The target is a bacterial PIN domain protein.

Target sequence: MARAFFDTSALVKHYHPERGTEAVDRLLGEPGAELVISRLTLVETVSVFAIKVRTGAFEAAGFARLRGLFATDVARRRYRVVRLLHVHYDLAQDLIRGYGLSRQIRTLDALQLATALHLHRAAPLDHFV

Starting binder: NKQLEENEEALDEAMEELMESNDNGELDEELFVRVMTVAFKSMGIPVTKSFLRFFIRMAKKMLGGSDDKKDILDLLRVILKLVIRMDVEQNQ

Predicted structure:
Amino acid sequence: MARAFFDTSALVKHYHPERGTEAVDRLLGEPGAELVISRLTLVETVSVFAIKVRTGAFEAAGFARLRGLFATDVARRRYRVVRLLHVHYDLAQDLIRGYGLSRQIRTLDALQLATALHLHRAAPLDHFV
Amino acid sequence: NKQLEENEEALDEAMEELMESNDNGELDEELFVRVMTVAFKSMGIPVTKSFLRFFIRMAKKMLGGSDDKKDILDLLRVILKLVIRMDVEQNQ
């Protein structure tokens, strides 16, 4: 059984197709696959859809439709949604402490990376998207 | 910890090789994957191409989309040192 972790930018390609959608959809359609996202992805996905309205990729009706499709997928447990734990925050702090004094790094992306690292340590993931 | 120091030294050496490679100042992602696969195999730490490519993508995202080779490699060094530390802690 394949286990895959999806970052928000990769996951959104399923709902609003672009370059790379085929690879994402192949993993999403694999029978018996465990599709893992963090609870942070629930928030980030809404933000990405909102950005696409602001930048003209689609209208407000498109936002409502895609948000609804994503919410349905979550409610039907298409994804395993993992919570952010103290260890995820600690790892993110370690990343920022190790690099962030030299240059600003985006905190939410550090949290997503920390979540993926912790999941992989607990049980190795087959795919990172 | 002697194993941790040896593994971090191997990583630093691999990073210097990548930093000195003759490219146009942009990260050669295929070279990164090949060099790190060899380095992590020598450490006995399992990694995959998907794992390493994910780190490159995340490093670029964390830097706001920067293509600067030095910035990306500096962040990747921090990320990969955490991977090494986690492996040593798990196996002790």
């Amino acid at each position: 059984m394949a286990r895959a972790f999806f970052d928000t930018s990769a996951l959104v390609k399923h709902y609003h197709p672009e370059r790379g959608t085929e690879a994402v959809d192949r993993l999403l359609g694999e029978p018996g696959a465990e599709l893992v996202i963090s609870r942070l992805t629930l928030v980030e996905t809404v933000s990405v859809f909102a950005i696409k309205v602001r930048t003209g990729a689609f209208e407000a009706a498109g936002f409502a439709r895609l948000r609804g499709l994503f919410a349905t997928d979550v409610a039907r447990r298409r994804y395993r949604v993992v919570r952010l734990l103290h260890v995820h925050y600690d790892l993110a702090q370690d990343l920022i402490r190790g690099y962030g004094l030299s240059r600003q790094i985006r905190t939410l992306d550090a949290l997503q990376l920390a979540t993926a690292l912790h999941l992989h340590r607990a049980a190795p993931l087959d795919h990172f998207v | 910890n002697k194993q941790l120091e040896e593994n971090e030294e191997a990583l630093d050496e691999a990073m210097e090789e990548l930093m000195e490679s003759n490219d146009n100042g942009e990260l050669d992602e295929e070279l990164f994957v090949r060099v790190m696969t060899v380095a992590f195999k020598s450490m006995g730490i399992p990694v995959t191409k998907s794992f390493l490519r994910f780190f490159i993508r995340m490093a670029k995202k964390m830097l706001g989309g920067s293509d600067d080779k030095k910035d990306i490699l500096d962040l990747l060094r921090v990320i990969l040192k955490l991977v090494i530390r986690m492996d040593v802690e798990q196996n002790q």

All structures and binding effects here come from computation rather than experiment.

Q: What happens when the binder has asparagine in place of Met58, tryptophan in place of Met62 and glutamine in place of Ser66?

A: The predicted effect is negative. The binder shifts, position 58 leaves the target's Asp7, Asp109 and Leu113, and position 62 loses its backbone hydrogen bond to target Arg106. The starting binder remains the parent sequence, the best design so far.

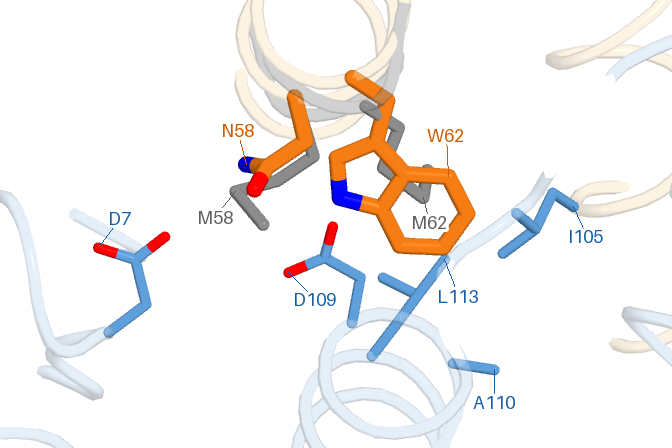
Tryptophan replaces Met62 and asparagine replaces Met58 (old side chains gray, new orange) near target Asp7, Ile105, Asp109, Ala110 and Leu113 (blue). The close-ups each come from a single predicted structure, whose polar contacts are dashed; only those that persist from model to model count as bonds in the text.

Q: What about proline in place of Ser50, isoleucine in place of Leu75 and serine in place of Ile79?

A: This variant has a strongly negative predicted effect. Small, polar Ser79 hardly reaches target Leu95 and Leu113, which isoleucine packs against, and Pro50 lacks serine's hydrogen bond to target Phe128. Either loss could matter.

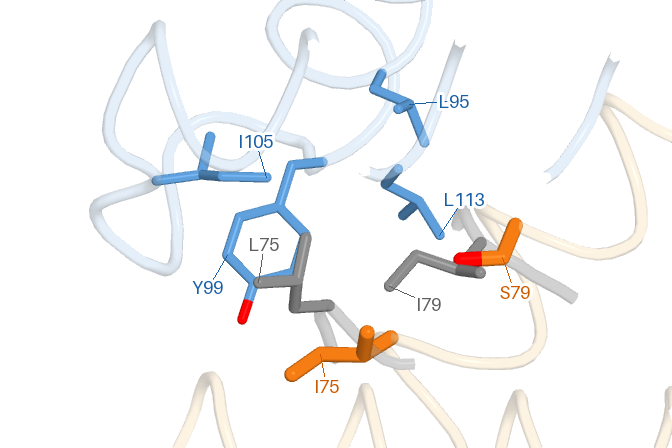
Serine replaces Ile79 and isoleucine replaces Leu75 near target Leu95, Tyr99, Ile105 and Leu113.

Q: How do isoleucine in place of Met58, leucine in place of Val78 and valine in place of Ile79 fare?

A: Their predicted effect is strongly negative. Ile58 only grazes the target, and positions 78 and 79 both lose target Leu95. All three remain hydrophobic, so shape and reach probably matter.

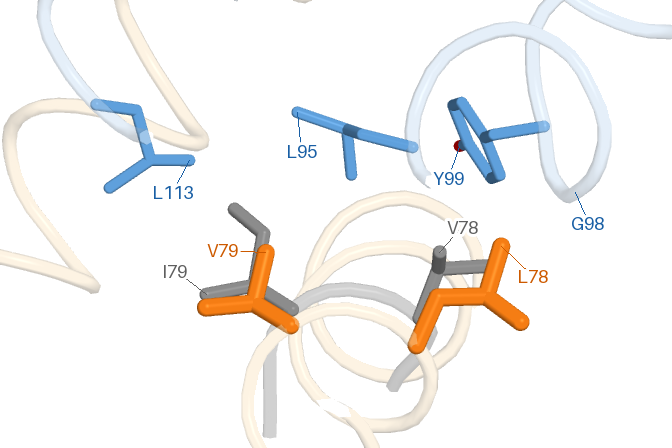
Leucine replaces Val78 and valine replaces Ile79 beside target Leu95, Gly98, Tyr99 and Leu113.

Q: And glutamate in place of Ser50, tyrosine in place of Met62 and tryptophan in place of Leu75?

A: The prediction is negative. Trp75 reaches target Leu113, but the binder moves, and positions 50 and 62 lose their hydrogen bonds to the target's backbone.

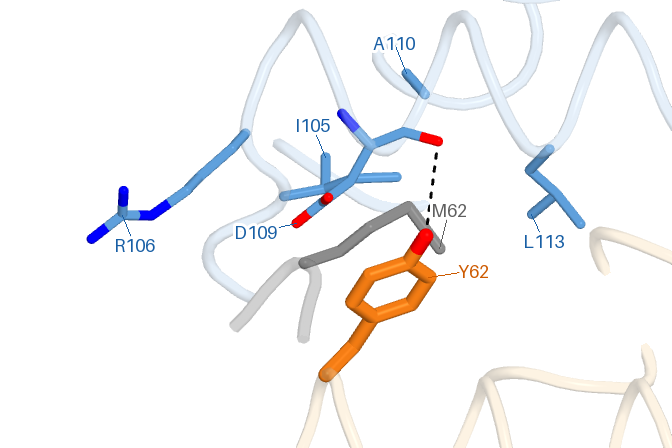
Tyrosine replaces Met62 near target Ile105, Arg106, Asp109, Ala110 and Leu113.

Q: What does tryptophan in place of Ile79 do?

A: Its predicted effect is negative. Trp79 retains target Leu95 and Leu113 and adds a hydrogen bond, but binder Met58, Met62 and Val78 lose contacts, suggesting that the bulky ring disturbs its neighbors.

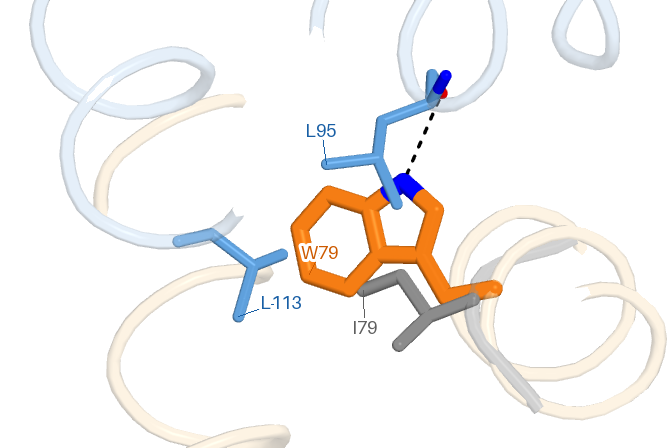
Tryptophan replaces Ile79 beside target Leu95 and Leu113.

Q: What follows from leucine in place of Phe55, phenylalanine in place of Leu75 and tryptophan in place of Leu82?

A: A large negative effect is predicted. Leu55 largely withdraws from target Leu113 and Leu117, while Trp82 trades target Asp94 and Leu95 for Leu91 and Leu117. The added rings apparently cannot make up for the lost packing.

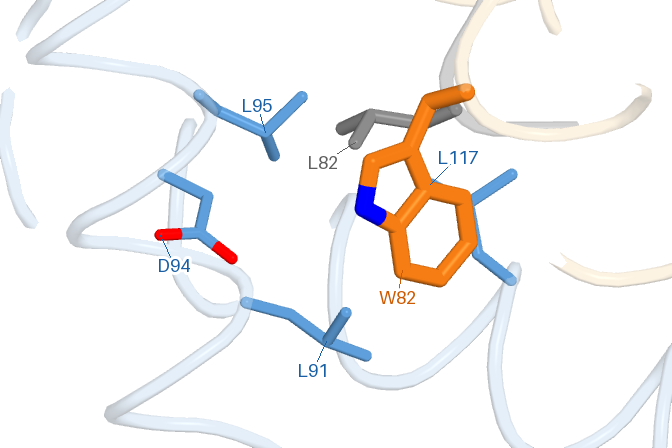
Tryptophan replaces Leu82 among target Leu91, Asp94, Leu95 and Leu117.

Q: How does lysine in place of Phe54 fare?

A: The predicted effect is roughly neutral, and the parent sequence stays. Lysine gives up target Phe5, Leu113 and Ala116, but its salt bridge to target Asp7 and hydrogen bond to the backbone of target Val129 may compensate.

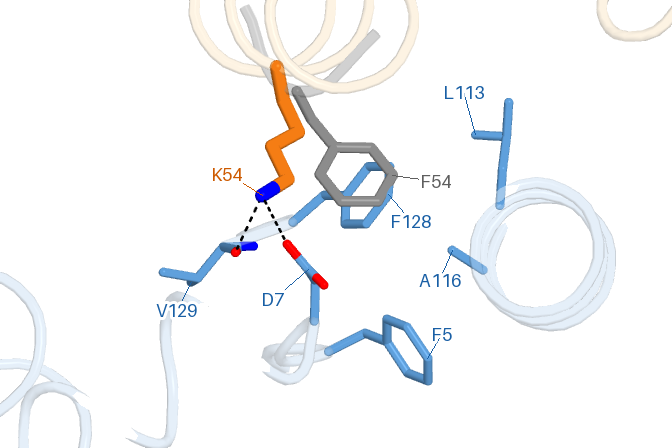
Lysine replaces Phe54 near target Phe5, Asp7, Leu113, Ala116, Phe128 and Val129.

Q: What about methionine in place of Phe54, asparagine in place of Met62 and methionine in place of Leu63?

A: Together they have a negative predicted effect. The binder shifts, with Met54 lying along target residues 125 to 128. Polar Asn62 only brushes target Ile105 and Asp109, possibly sacrificing useful methionine packing.

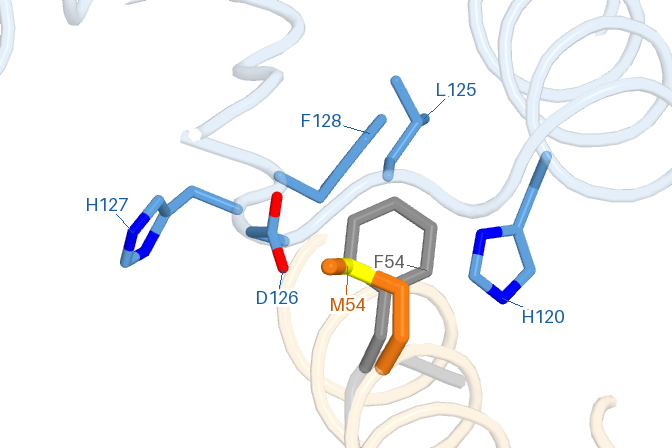
Methionine replaces Phe54 near target His120, Leu125, Asp126, His127 and Phe128.

Q: And isoleucine in place of Val83?

A: The swap is predicted to be negative. The larger side chain now rests against target Leu117, and the contacts offer no clear explanation.

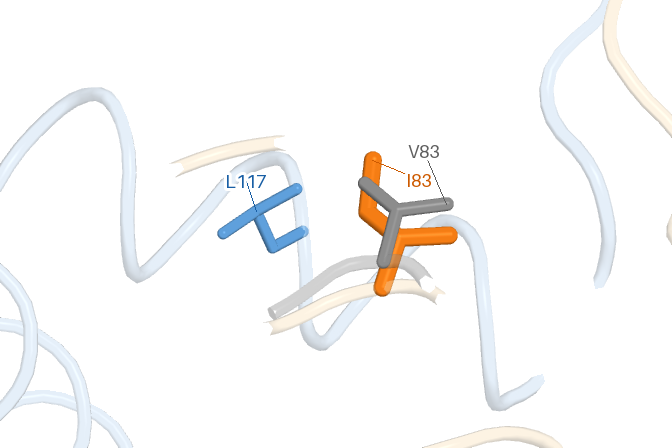
Isoleucine replaces Val83 beside target Leu117.

Q: What happens with tyrosine in place of Phe51, glycine in place of Arg57 and leucine in place of Met86?

A: The predicted effect is positive, making this variant the parent sequence. Tyr51 meets target His120 and Pro124, with its backbone hydrogen-bonded to the histidine. Gly57 loses arginine's bond to target Phe128, and Leu86 meets target Leu91. The binder resettles, bringing its Phe54 against target His120, Leu125 and His127. This new fit may explain the gain, though no single swap can be credited.

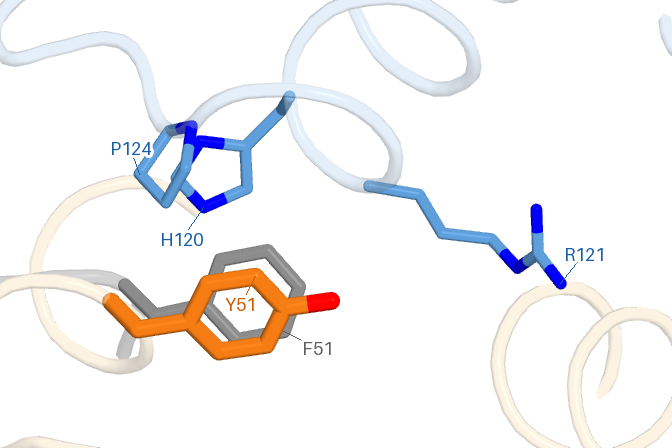
Tyrosine replaces Phe51 near target His120, Arg121 and Pro124.

Q: What does alanine in place of Leu75 do?

A: It has a positive predicted effect and joins the parent sequence. Alanine still touches target Tyr99. Its smaller size may let the helices settle differently, since binder Phe54 gains target Ala116 and binder Lys61 gains a salt bridge to target Asp109.

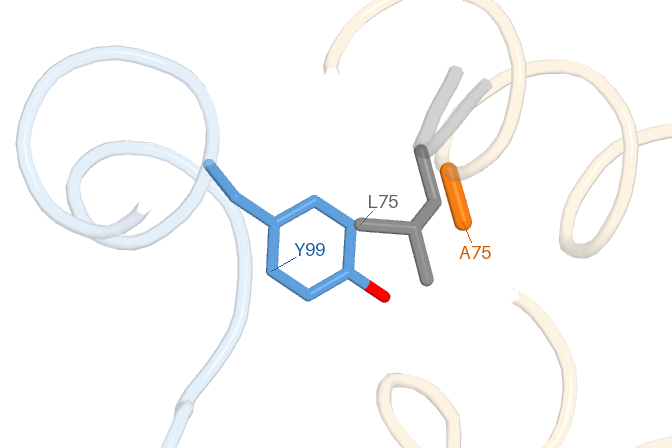
Alanine replaces Leu75 beside target Tyr99.

Q: How do arginine in place of Glu17, valine in place of Leu63 and glutamate in place of Asp71 fare?

A: The prediction is positive, and all three enter the parent sequence. Positions 63 and 71 largely release target Arg103, whose salt bridge passes to binder Asp74. Arg17 makes no lasting target contact. The new pairing may help, but the contacts leave the cause uncertain.

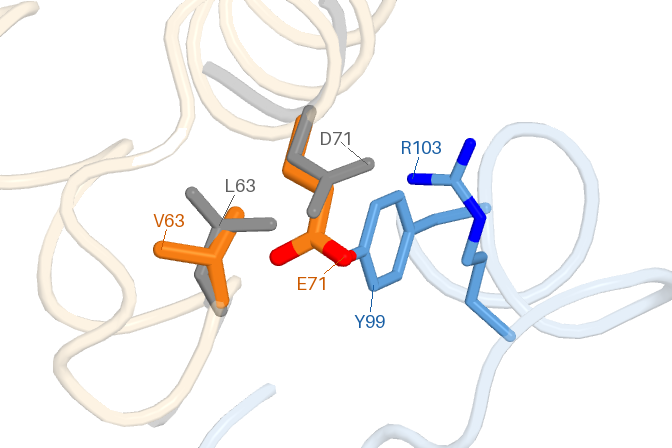
Valine replaces Leu63 and glutamate replaces Asp71 near target Tyr99 and Arg103.

Q: What about leucine in place of Phe54?

A: The predicted effect is strongly negative. This variant cannot be reliably placed on the target, so its contacts are unknown. Leucine may be too small to replace a ring nestled among target Phe5, Ala116, His120, Leu125, His127 and Phe128.

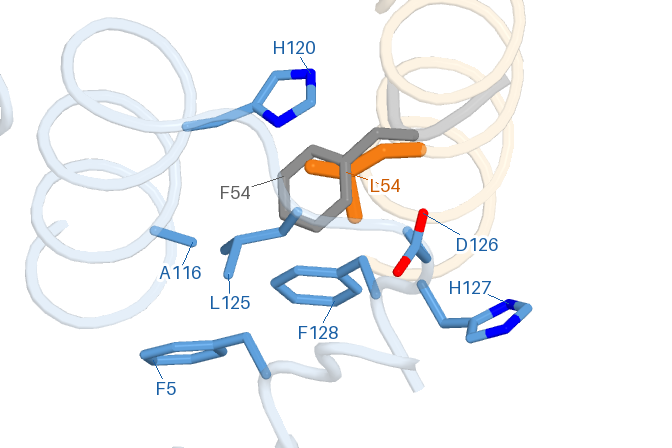
Leucine replaces Phe54, overlaid on the parent's pose, near target Phe5, Ala116, His120 and residues 125 to 128.

Q: And leucine in place of Phe55, arginine in place of Gly57 and alanine in place of Val63?

A: These swaps are predicted to be strongly negative. Arg57 restores a hydrogen bond to target Phe128, but the binder shifts, losing the packing of positions 54 and 55 against target His120 and Tyr51's bond to it. That cluster seems more valuable than the recovered bond.

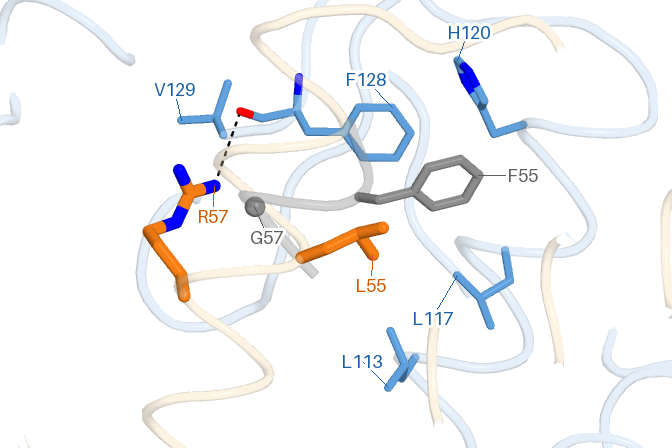
Leucine replaces Phe55 and arginine replaces Gly57 near target Leu113, Leu117, His120, Phe128 and Val129.

Q: What follows from histidine in place of Phe54, tryptophan in place of Met58 and glutamine in place of Val83?

A: A strongly negative effect is predicted. Of phenylalanine's target partners, the more polar His54 keeps only Phe128, and binder Tyr51 loses its hydrogen bond. Trp58 gains no partners that might offset this.

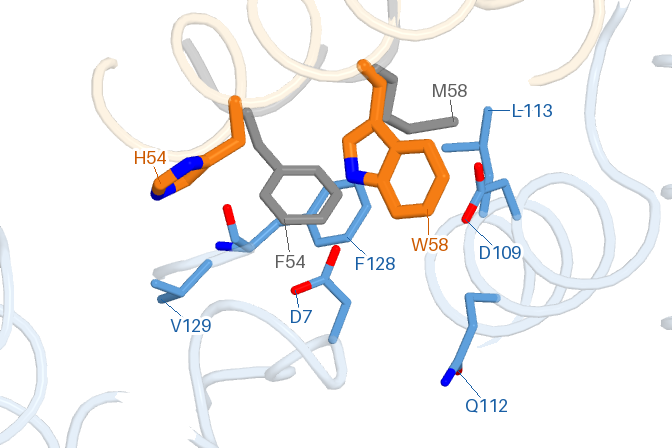
Histidine replaces Phe54 and tryptophan replaces Met58 near target Asp7, Asp109, Gln112, Leu113, Phe128 and Val129.

Q: What happens with tyrosine in place of Phe54, phenylalanine in place of Lys61 and glycine in place of Val78?

A: The predicted effect is large and negative. Tyr54 loses target Phe5 and Ala116, uncharged Phe61 cannot form salt bridges to target Asp7 and Asp109, and Gly78 has no side chain to rest on target Gly98 and Tyr99. Each may contribute.

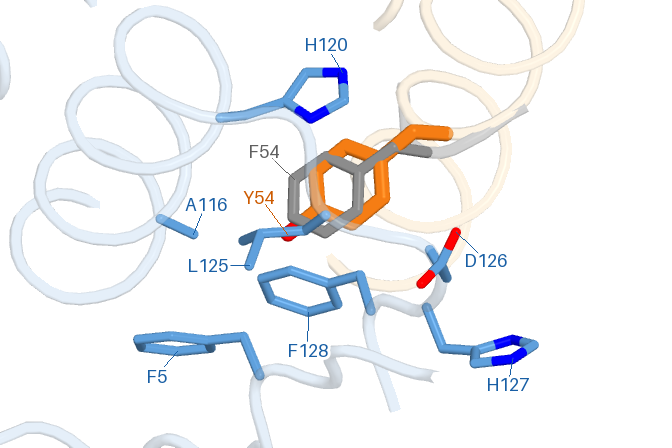
Tyrosine replaces Phe54 near target Phe5, Ala116, His120 and residues 125 to 128.

Q: How about phenylalanine in place of Tyr51, aspartate in place of Lys61 and arginine in place of Val83?

A: The prediction is strongly negative. Phe51 preserves tyrosine's contacts, so charge is the likelier cause. Asp61 replaces lysine's salt bridges with a negative charge beside target Asp7, and Arg83 brings a positive charge near target Arg121.

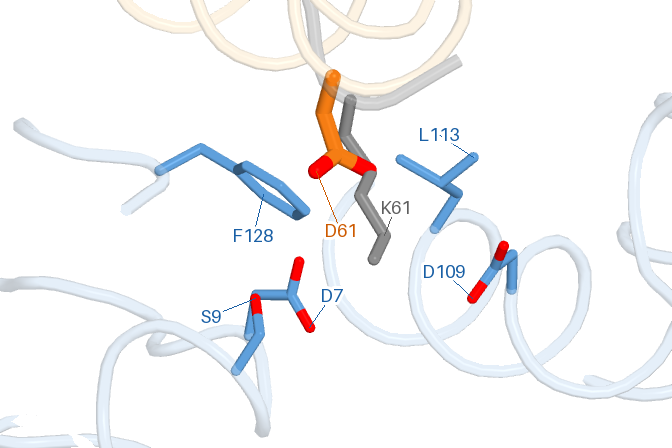
Aspartate replaces Lys61 near target Asp7, Ser9, Asp109, Leu113 and Phe128.

Q: What does leucine in place of Met58 do?

A: Its predicted effect is negative. Leucine keeps target Leu113 and Phe128 and adds Leu117, so the contacts alone do not explain it. Flexible, unbranched methionine may simply fit better.

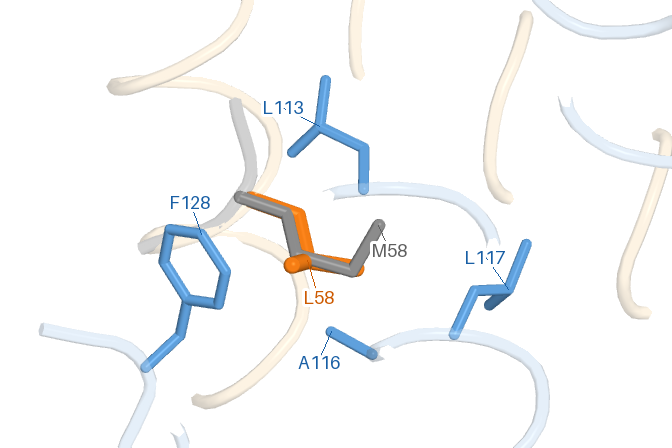
Leucine replaces Met58 near target Leu113, Ala116, Leu117 and Phe128.

Q: Which design is best overall?

A: It carries Arg17, Tyr51, Gly57, Val63, Glu71, Ala75 and Leu86. Their combined predicted effect is strongly positive relative to the start, and the interface is modelled with confidence.

Final binder: NKQLEENEEALDEAMERLMESNDNGELDEELFVRVMTVAFKSMGIPVTKSYLRFFIGMAKKMVGGSDDKKEILDALRVILKLVIRLDVEQNQ

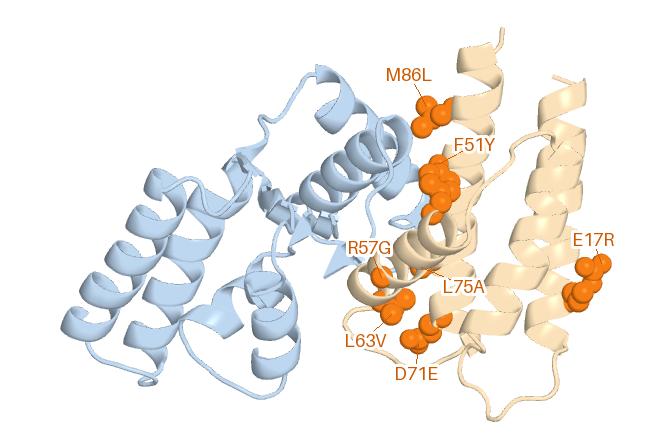
The final complex shows the target in pale blue, the binder in pale orange and the changed side chains as orange spheres.

Q: What does this target want from a binder?

A: The predictions favor two helices with a hydrophobic face and matching charges. On one, aromatic residues at binder positions 51, 54 and 55 gather around target His120, with phenylalanine preferred at 54 in the final pose. Methionines at 58 and 62 cover target Leu113, and binder Lys61 pairs with target Asp7 and Asp109.

On the other helix, they favor a small residue at 75 and aliphatic side chains at 78, 82 and 86, facing the target's Leu91 to Tyr99 stretch. Binder Asp74 and Arg85 pair with target Arg103 and Asp94, respectively.

The predictions disfavor leucine at binder position 54 or 58 and, in the starting design, tryptophan at 79 or isoleucine at 83. Combined swaps also suggest avoiding like charges across the interface and preserving the ring at 55. An extra contact alone is no assurance of better predicted binding.